# Substitutions at a nanobody interface with apolipoprotein M

This site on apolipoprotein M posed a mixed chemical problem. A binder had to cover a hydrophobic helical face, satisfy charged and polar groups on neighbouring strands, and accommodate the target's C-terminal tail.

Target sequence: MFAILLTVLCLVSVSRSAPMACEKLVKPLEQFDFQNGTGRWSLVALSLKDRAIENALRSVLDYYSVAVDIQNSSYIRAERVADRCQYHHHDFTLEGHVLTPKMKNVNLTGTLFYTSCADCMVLTMHIKSPTYNTEHVYLLSRRRQLEQKEMEEFSDQVLCLSMPPPVVLDPKTEFCPVETANQQTDQRTIEVP

Starting nanobody (VHH) sequence: QVQLVESGGGLVQAGGSLRLSCVVSGSVFGLLFIGWYRQAPGKQRELVAAIITGGRLKYVDSVKGRFTISKDNAKKTVYLQMNSLKPEDTADYFCNLFTNGYFPKLVWGQGTQVTVSS

All structures and binding outcomes here were predicted, with no affinity measurements behind them. Each variant was made from, and compared with, the best design so far, called the template. Numbering is sequential along each chain and follows no antibody scheme.

## F29→I and F98→W

This variant was expected to bind far more weakly than the template. Binder F29 in CDR1 had rested against target Q187 and R188, and F98 in CDR3 against target I53, A56 and L57. Tryptophan may have crowded that helix, but no reliable pose emerged to show it.

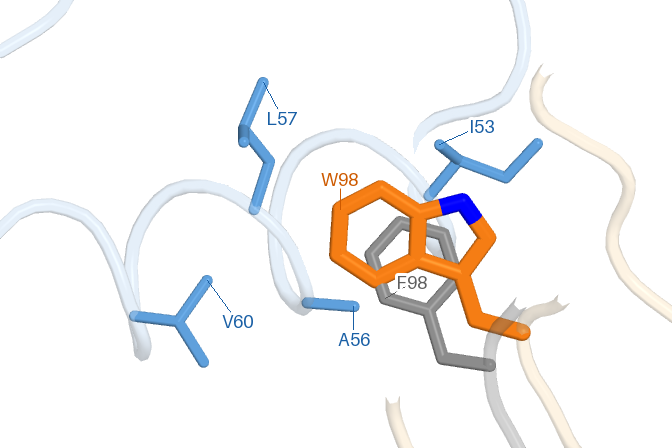
F98→W beside target I53, A56, L57 and V60, with the old side chain gray, the new one orange and target residues blue. Each close-up shows one of several predicted models, with close polar atoms joined by dashes; the text follows the consensus of the predictions, so the two can differ.

## F98→M and Y102→L

The predicted effect of this pair was to reduce binding greatly. Methionine kept target I53 and A56 but lost L57, while leucine met target R77 in place of H90 and M103. Binder N100 also lost hydrogen bonds to target Y64 and R77, suggesting a disturbance that spread along CDR3.

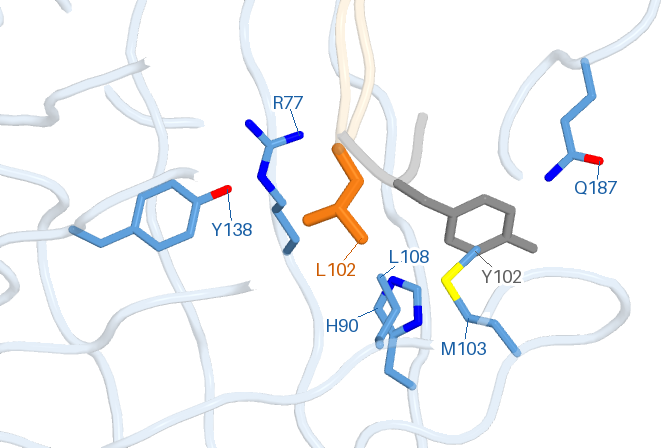
Y102→L near target R77, H90 and M103.

## L31→F and Y102→L

The modelled grip on the target loosened sharply. Phenylalanine lay against target E191 and P193 but lacked the backbone hydrogen bond from binder L31 to target Q86. Binder L102 retained target M103 and bonded through its backbone to R77, yet binder N100 again lost its bonds to target Y64 and R77.

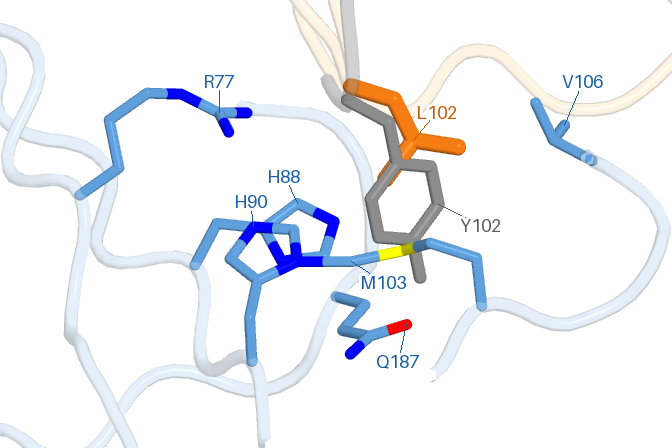
Y102→L among target R77, H88, H90 and M103.

## L31→K and F33→L

This variant showed much poorer predicted binding and could not be placed with confidence. Binder L31 had touched target P193, and F33 had covered target A56 and V60. Either a charge beside the proline or reduced coverage of the helix could have been responsible.

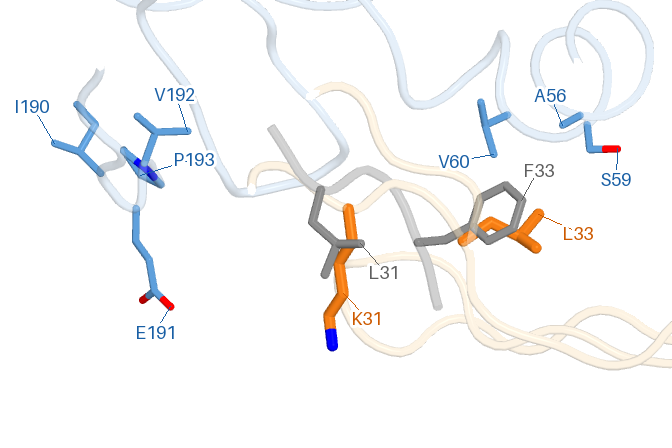
F33→L and L31→K with target A56, V60 and I190 to P193.

## L31→Y

With L31→Y, the computed association seemed to deteriorate severely. Tyrosine held no consistent contact, whereas leucine had engaged target Q86 and P193. Binder N100 gained a hydrogen bond to target Q86 but lost the one to Y64. This isolated substitution suggested that a large aromatic fitted poorly beside the tail.

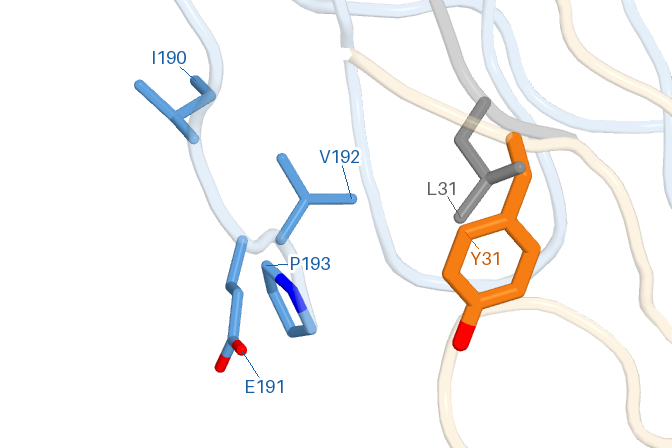
L31→Y beside target I190 to P193.

## P104→T

Here P104→T lowered predicted binding drastically. Proline had sat against target I53 and H136, with a backbone hydrogen bond to Y132. A polar, less constrained residue may have compromised both packing and loop shape, although no dependable pose was available to confirm this.

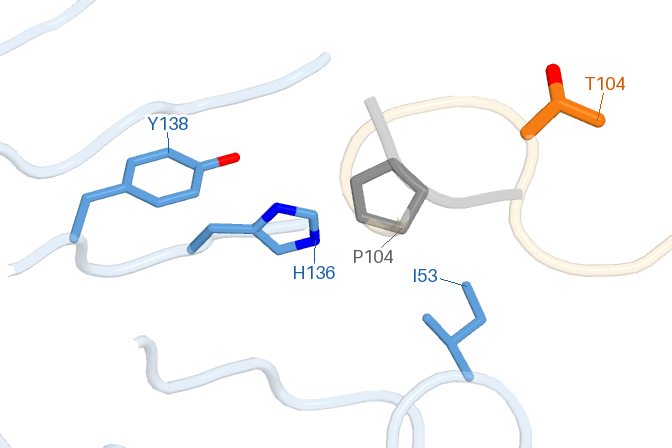
P104→T, laid onto the earlier design's pose, near target I53, H136 and Y138.

## G30→N and F33→Y

Binding was expected to be far weaker than the template's. Asparagine contacted target Q86, which glycine had only grazed, and tyrosine preserved the contacts with target A56 and V60. However, binder L31 lost both Q86 and P193 on the target, so a side chain at position 30 may have displaced its neighbour.

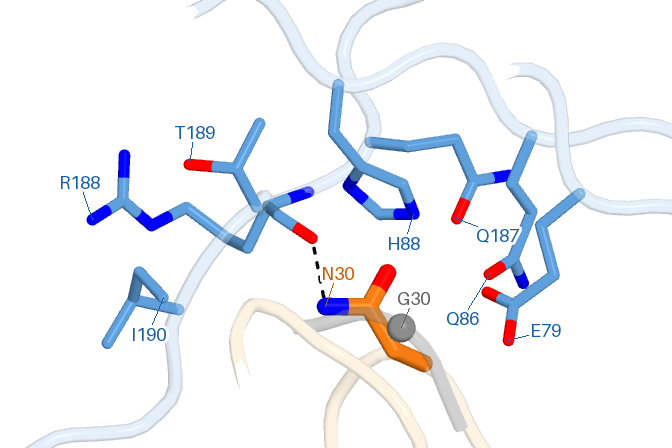
G30→N near target E79, Q86, H88 and I190.

## N100→R and F103→V

The computed effect of these substitutions was a steep reduction in binding, with no trustworthy pose. Binder N100 had hydrogen-bonded to target Y64, R77 and E79, while F103 had nestled against target V106, I127 and Y132. Arginine was plausibly too long or valine too small, but their effects were not separated.

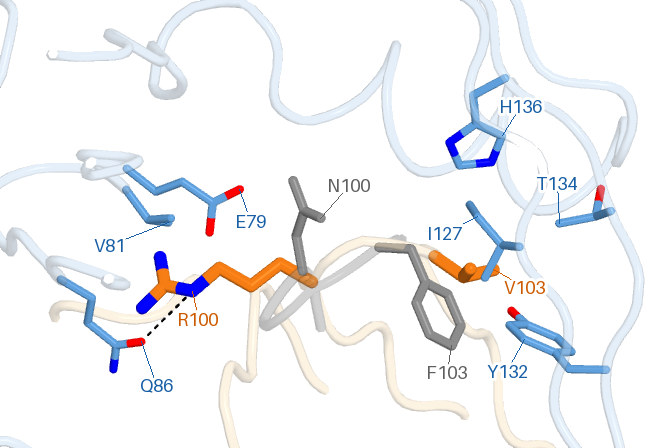
N100→R and F103→V with target E79, Q86, I127 and Y132.

## F29→Y

The predicted grip tightened, and this variant became the template. Phenylalanine had leaned on target Q187 and R188, whereas tyrosine packed against target H88 and hydrogen-bonded to it. The added hydroxyl probably gave the ring a polar partner on the strand. Binder I34 also gained contact with target P193.

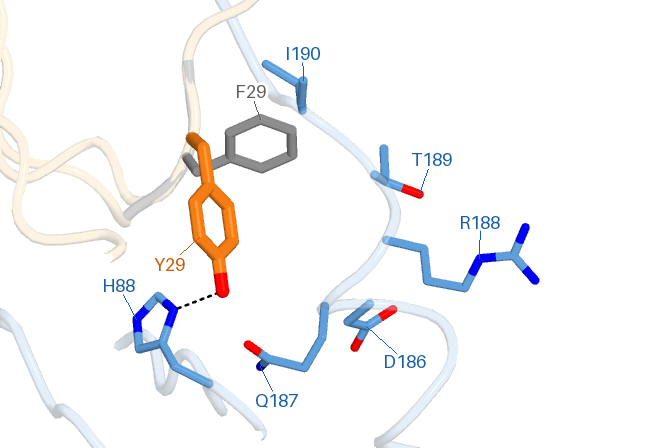
F29→Y near target H88, Q187 and R188.

## Y29→S and Y102→A

This variant showed better predicted binding, and both substitutions were carried forward. Serine gave up the hydrogen bond to target H88, and alanine kept target M103 but lost H90. These local losses did not explain the gain. Smaller side chains may have let the binder settle differently, since its K58 now packed against target S59 and its K76 formed a backbone hydrogen bond with target P193.

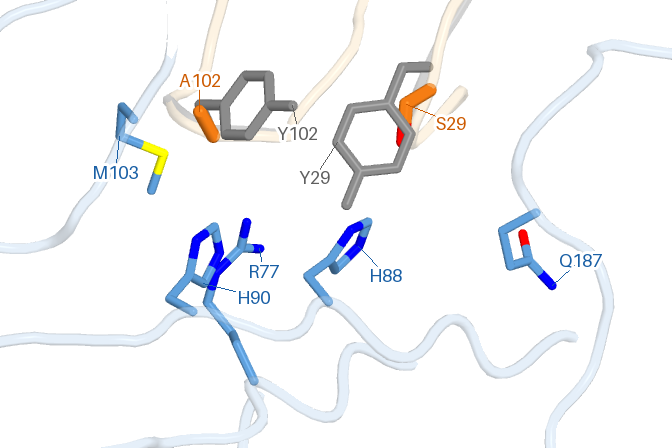
Y102→A and Y29→S with target H88, H90, M103 and Q187.

## V28→T and A102→L

With this pair, the modelled association seemed to deteriorate greatly. Threonine exchanged packing on target I190 for a hydrogen bond to the V192 backbone, while leucine lost target M103 and only brushed R77. Leucine at binder position 102 had again accompanied a large loss, though never as a lone substitution.

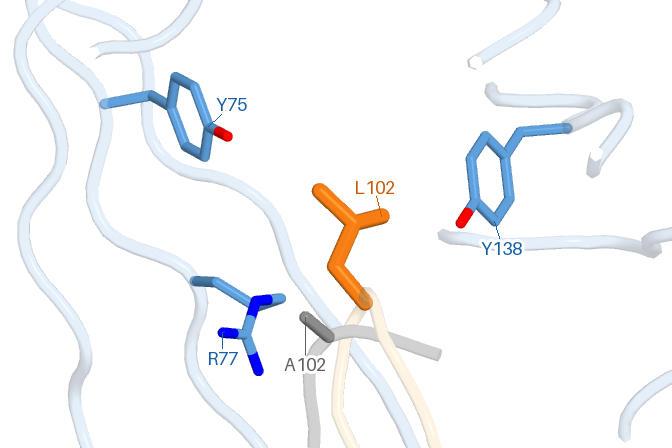
A102→L, with the old binder laid onto the new pose, near target Y75, R77 and Y138.

## R56→M and G101→D

Here the substitutions kept predicted binding about steady, and the template was retained. Methionine lay against target Y63 as arginine had, suggesting that this contact needed no charge. Aspartate kept the backbone hydrogen bond to target R77 and added one to H90, perhaps offset by binder T53 losing target V81 and binder K76 losing target P193.

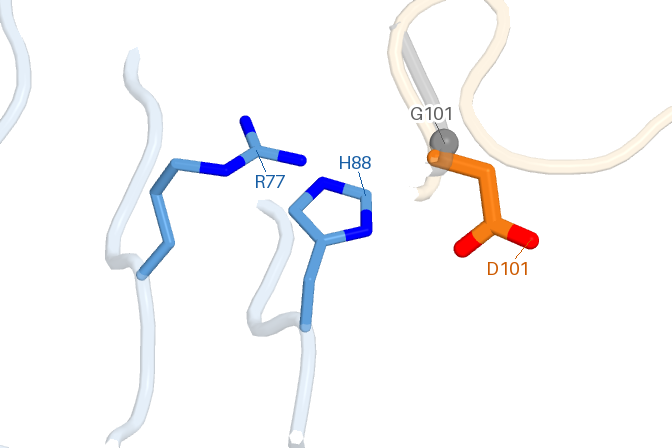
G101→D beside target R77 and H88.

## G30→N and F33→L

For this variant, binding was expected to be weaker than the template's. Asparagine hydrogen-bonded to target H88, which glycine had scarcely reached, but leucine kept only target V60 and lost A56. Binder L32 also came away from target Y64 and E79. The new bond apparently did not repay the lost packing.

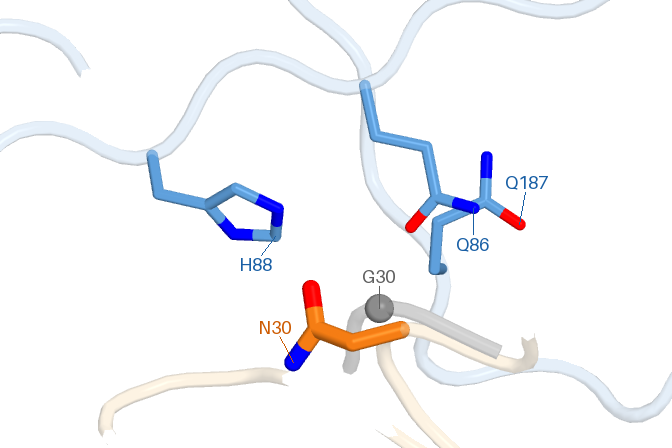
G30→N beside target Q86, H88 and Q187.

## S27→R and V28→F

This pair did essentially nothing to computed binding and was not kept. Arginine lost serine's contact with target T189, and phenylalanine only skimmed target I190, where valine had packed. Contacts with target V192 and P193 also thinned, suggesting that some interactions with the tail were dispensable.

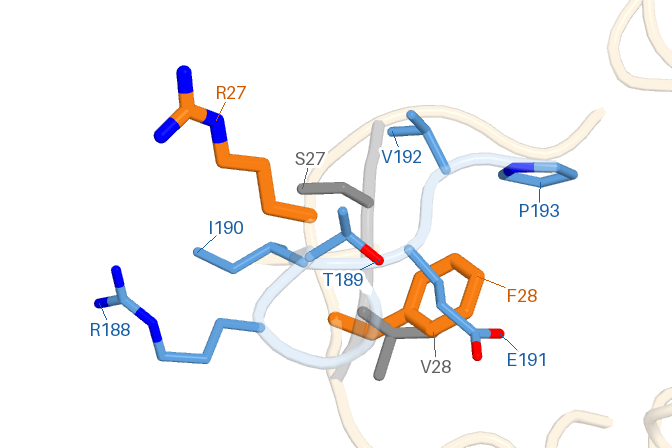
V28→F and S27→R along target R188 to P193.

## S29→A and F103→Y

The modelled grip neither tightened nor loosened appreciably, so the template stood. Alanine, like serine, hardly met the target. Tyrosine reproduced phenylalanine's contacts with target V106, I127 and Y132, consistent with the ring doing the work and the hydroxyl adding little.

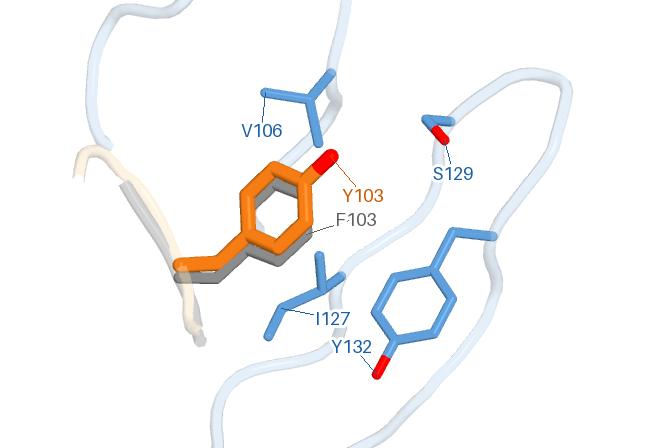
F103→Y among target V106, I127, S129 and Y132.

## R56→P and P104→L

This variant showed better predicted binding and became the template. Binder P56 kept the contact with target Y63, and nearby G54 gained a backbone hydrogen bond with target D83, possibly because proline stiffened CDR2. Binder L104 retained target I53 and reached L48 in place of H136. Given the earlier loss with threonine, hydrophobicity may have mattered more at position 104 than proline's rigidity, although neither substitution could be credited alone.

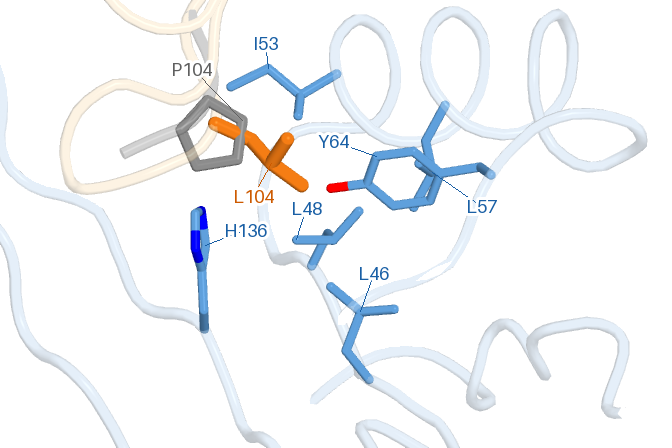
P104→L near target L46, L48, I53 and H136.

## V28→I and L32→Y

With these substitutions, the predicted association seemed to deteriorate. Binder position 28 remained marginal, grazing target T189 instead of I190 and V192. Tyrosine kept leucine's contacts with target Y64, E79 and V81 and added hydrogen bonds to Y64 and E79. Binder N100 lost its own bond to Y64, so the hydroxyl may have competed for an already satisfied partner.

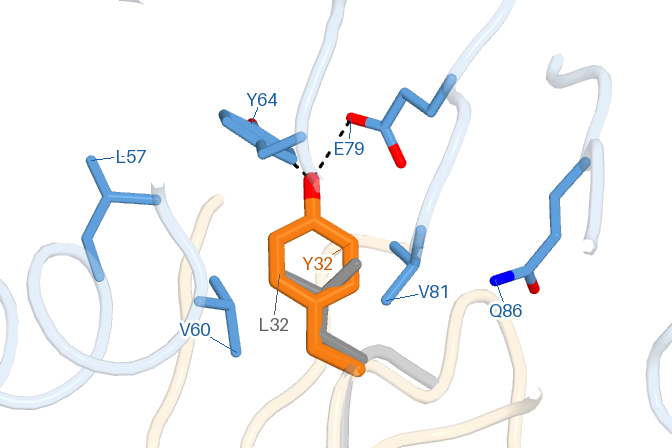
L32→Y among target Y64, E79 and V81.

## The final design and the preferences of the site

The best design was the R56→P and P104→L variant, which also carried F29→S and Y102→A relative to the start. It was predicted to bind far better than the starting nanobody, with a confidently modelled interface.

Final sequence: QVQLVESGGGLVQAGGSLRLSCVVSGSVSGLLFIGWYRQAPGKQRELVAAIITGGPLKYVDSVKGRFTISKDNAKKTVYLQMNSLKPEDTADYFCNLFTNGAFLKLVWGQGTQVTVSS

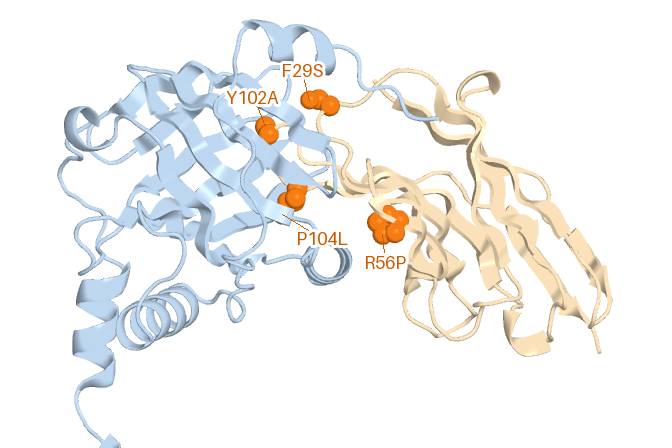
The final complex, with the target pale blue, the binder pale orange and side chains that differ from the start as orange spheres.

The predictions favored hydrophobic coverage around a compact polar centre. Binder F33, F98 and L106 covered the target's helical face, with nonpolar L104 extending to target L48. An aromatic ring at binder position 103, either phenylalanine or tyrosine, suited target V106, I127 and Y132. At the centre, binder N100 hydrogen-bonded to target Y64, R77 and E79, supported by the backbone of binder G101 and flanked by leucines at positions 31 and 32.

Elsewhere on the binder, the predictions favored glycine at 30, small residues at 29 and 102 in combination, and proline at 56 together with leucine at 104. They disfavored tyrosine at 31 and threonine at 104, each tested alone. Paired substitutions also argued against asparagine at 30, tyrosine at 32, leucine at 102, and replacing F33, F98 or N100. Added hydrogen bonds tended to bring no predicted benefit when existing packing or the bonds of N100 were lost in exchange.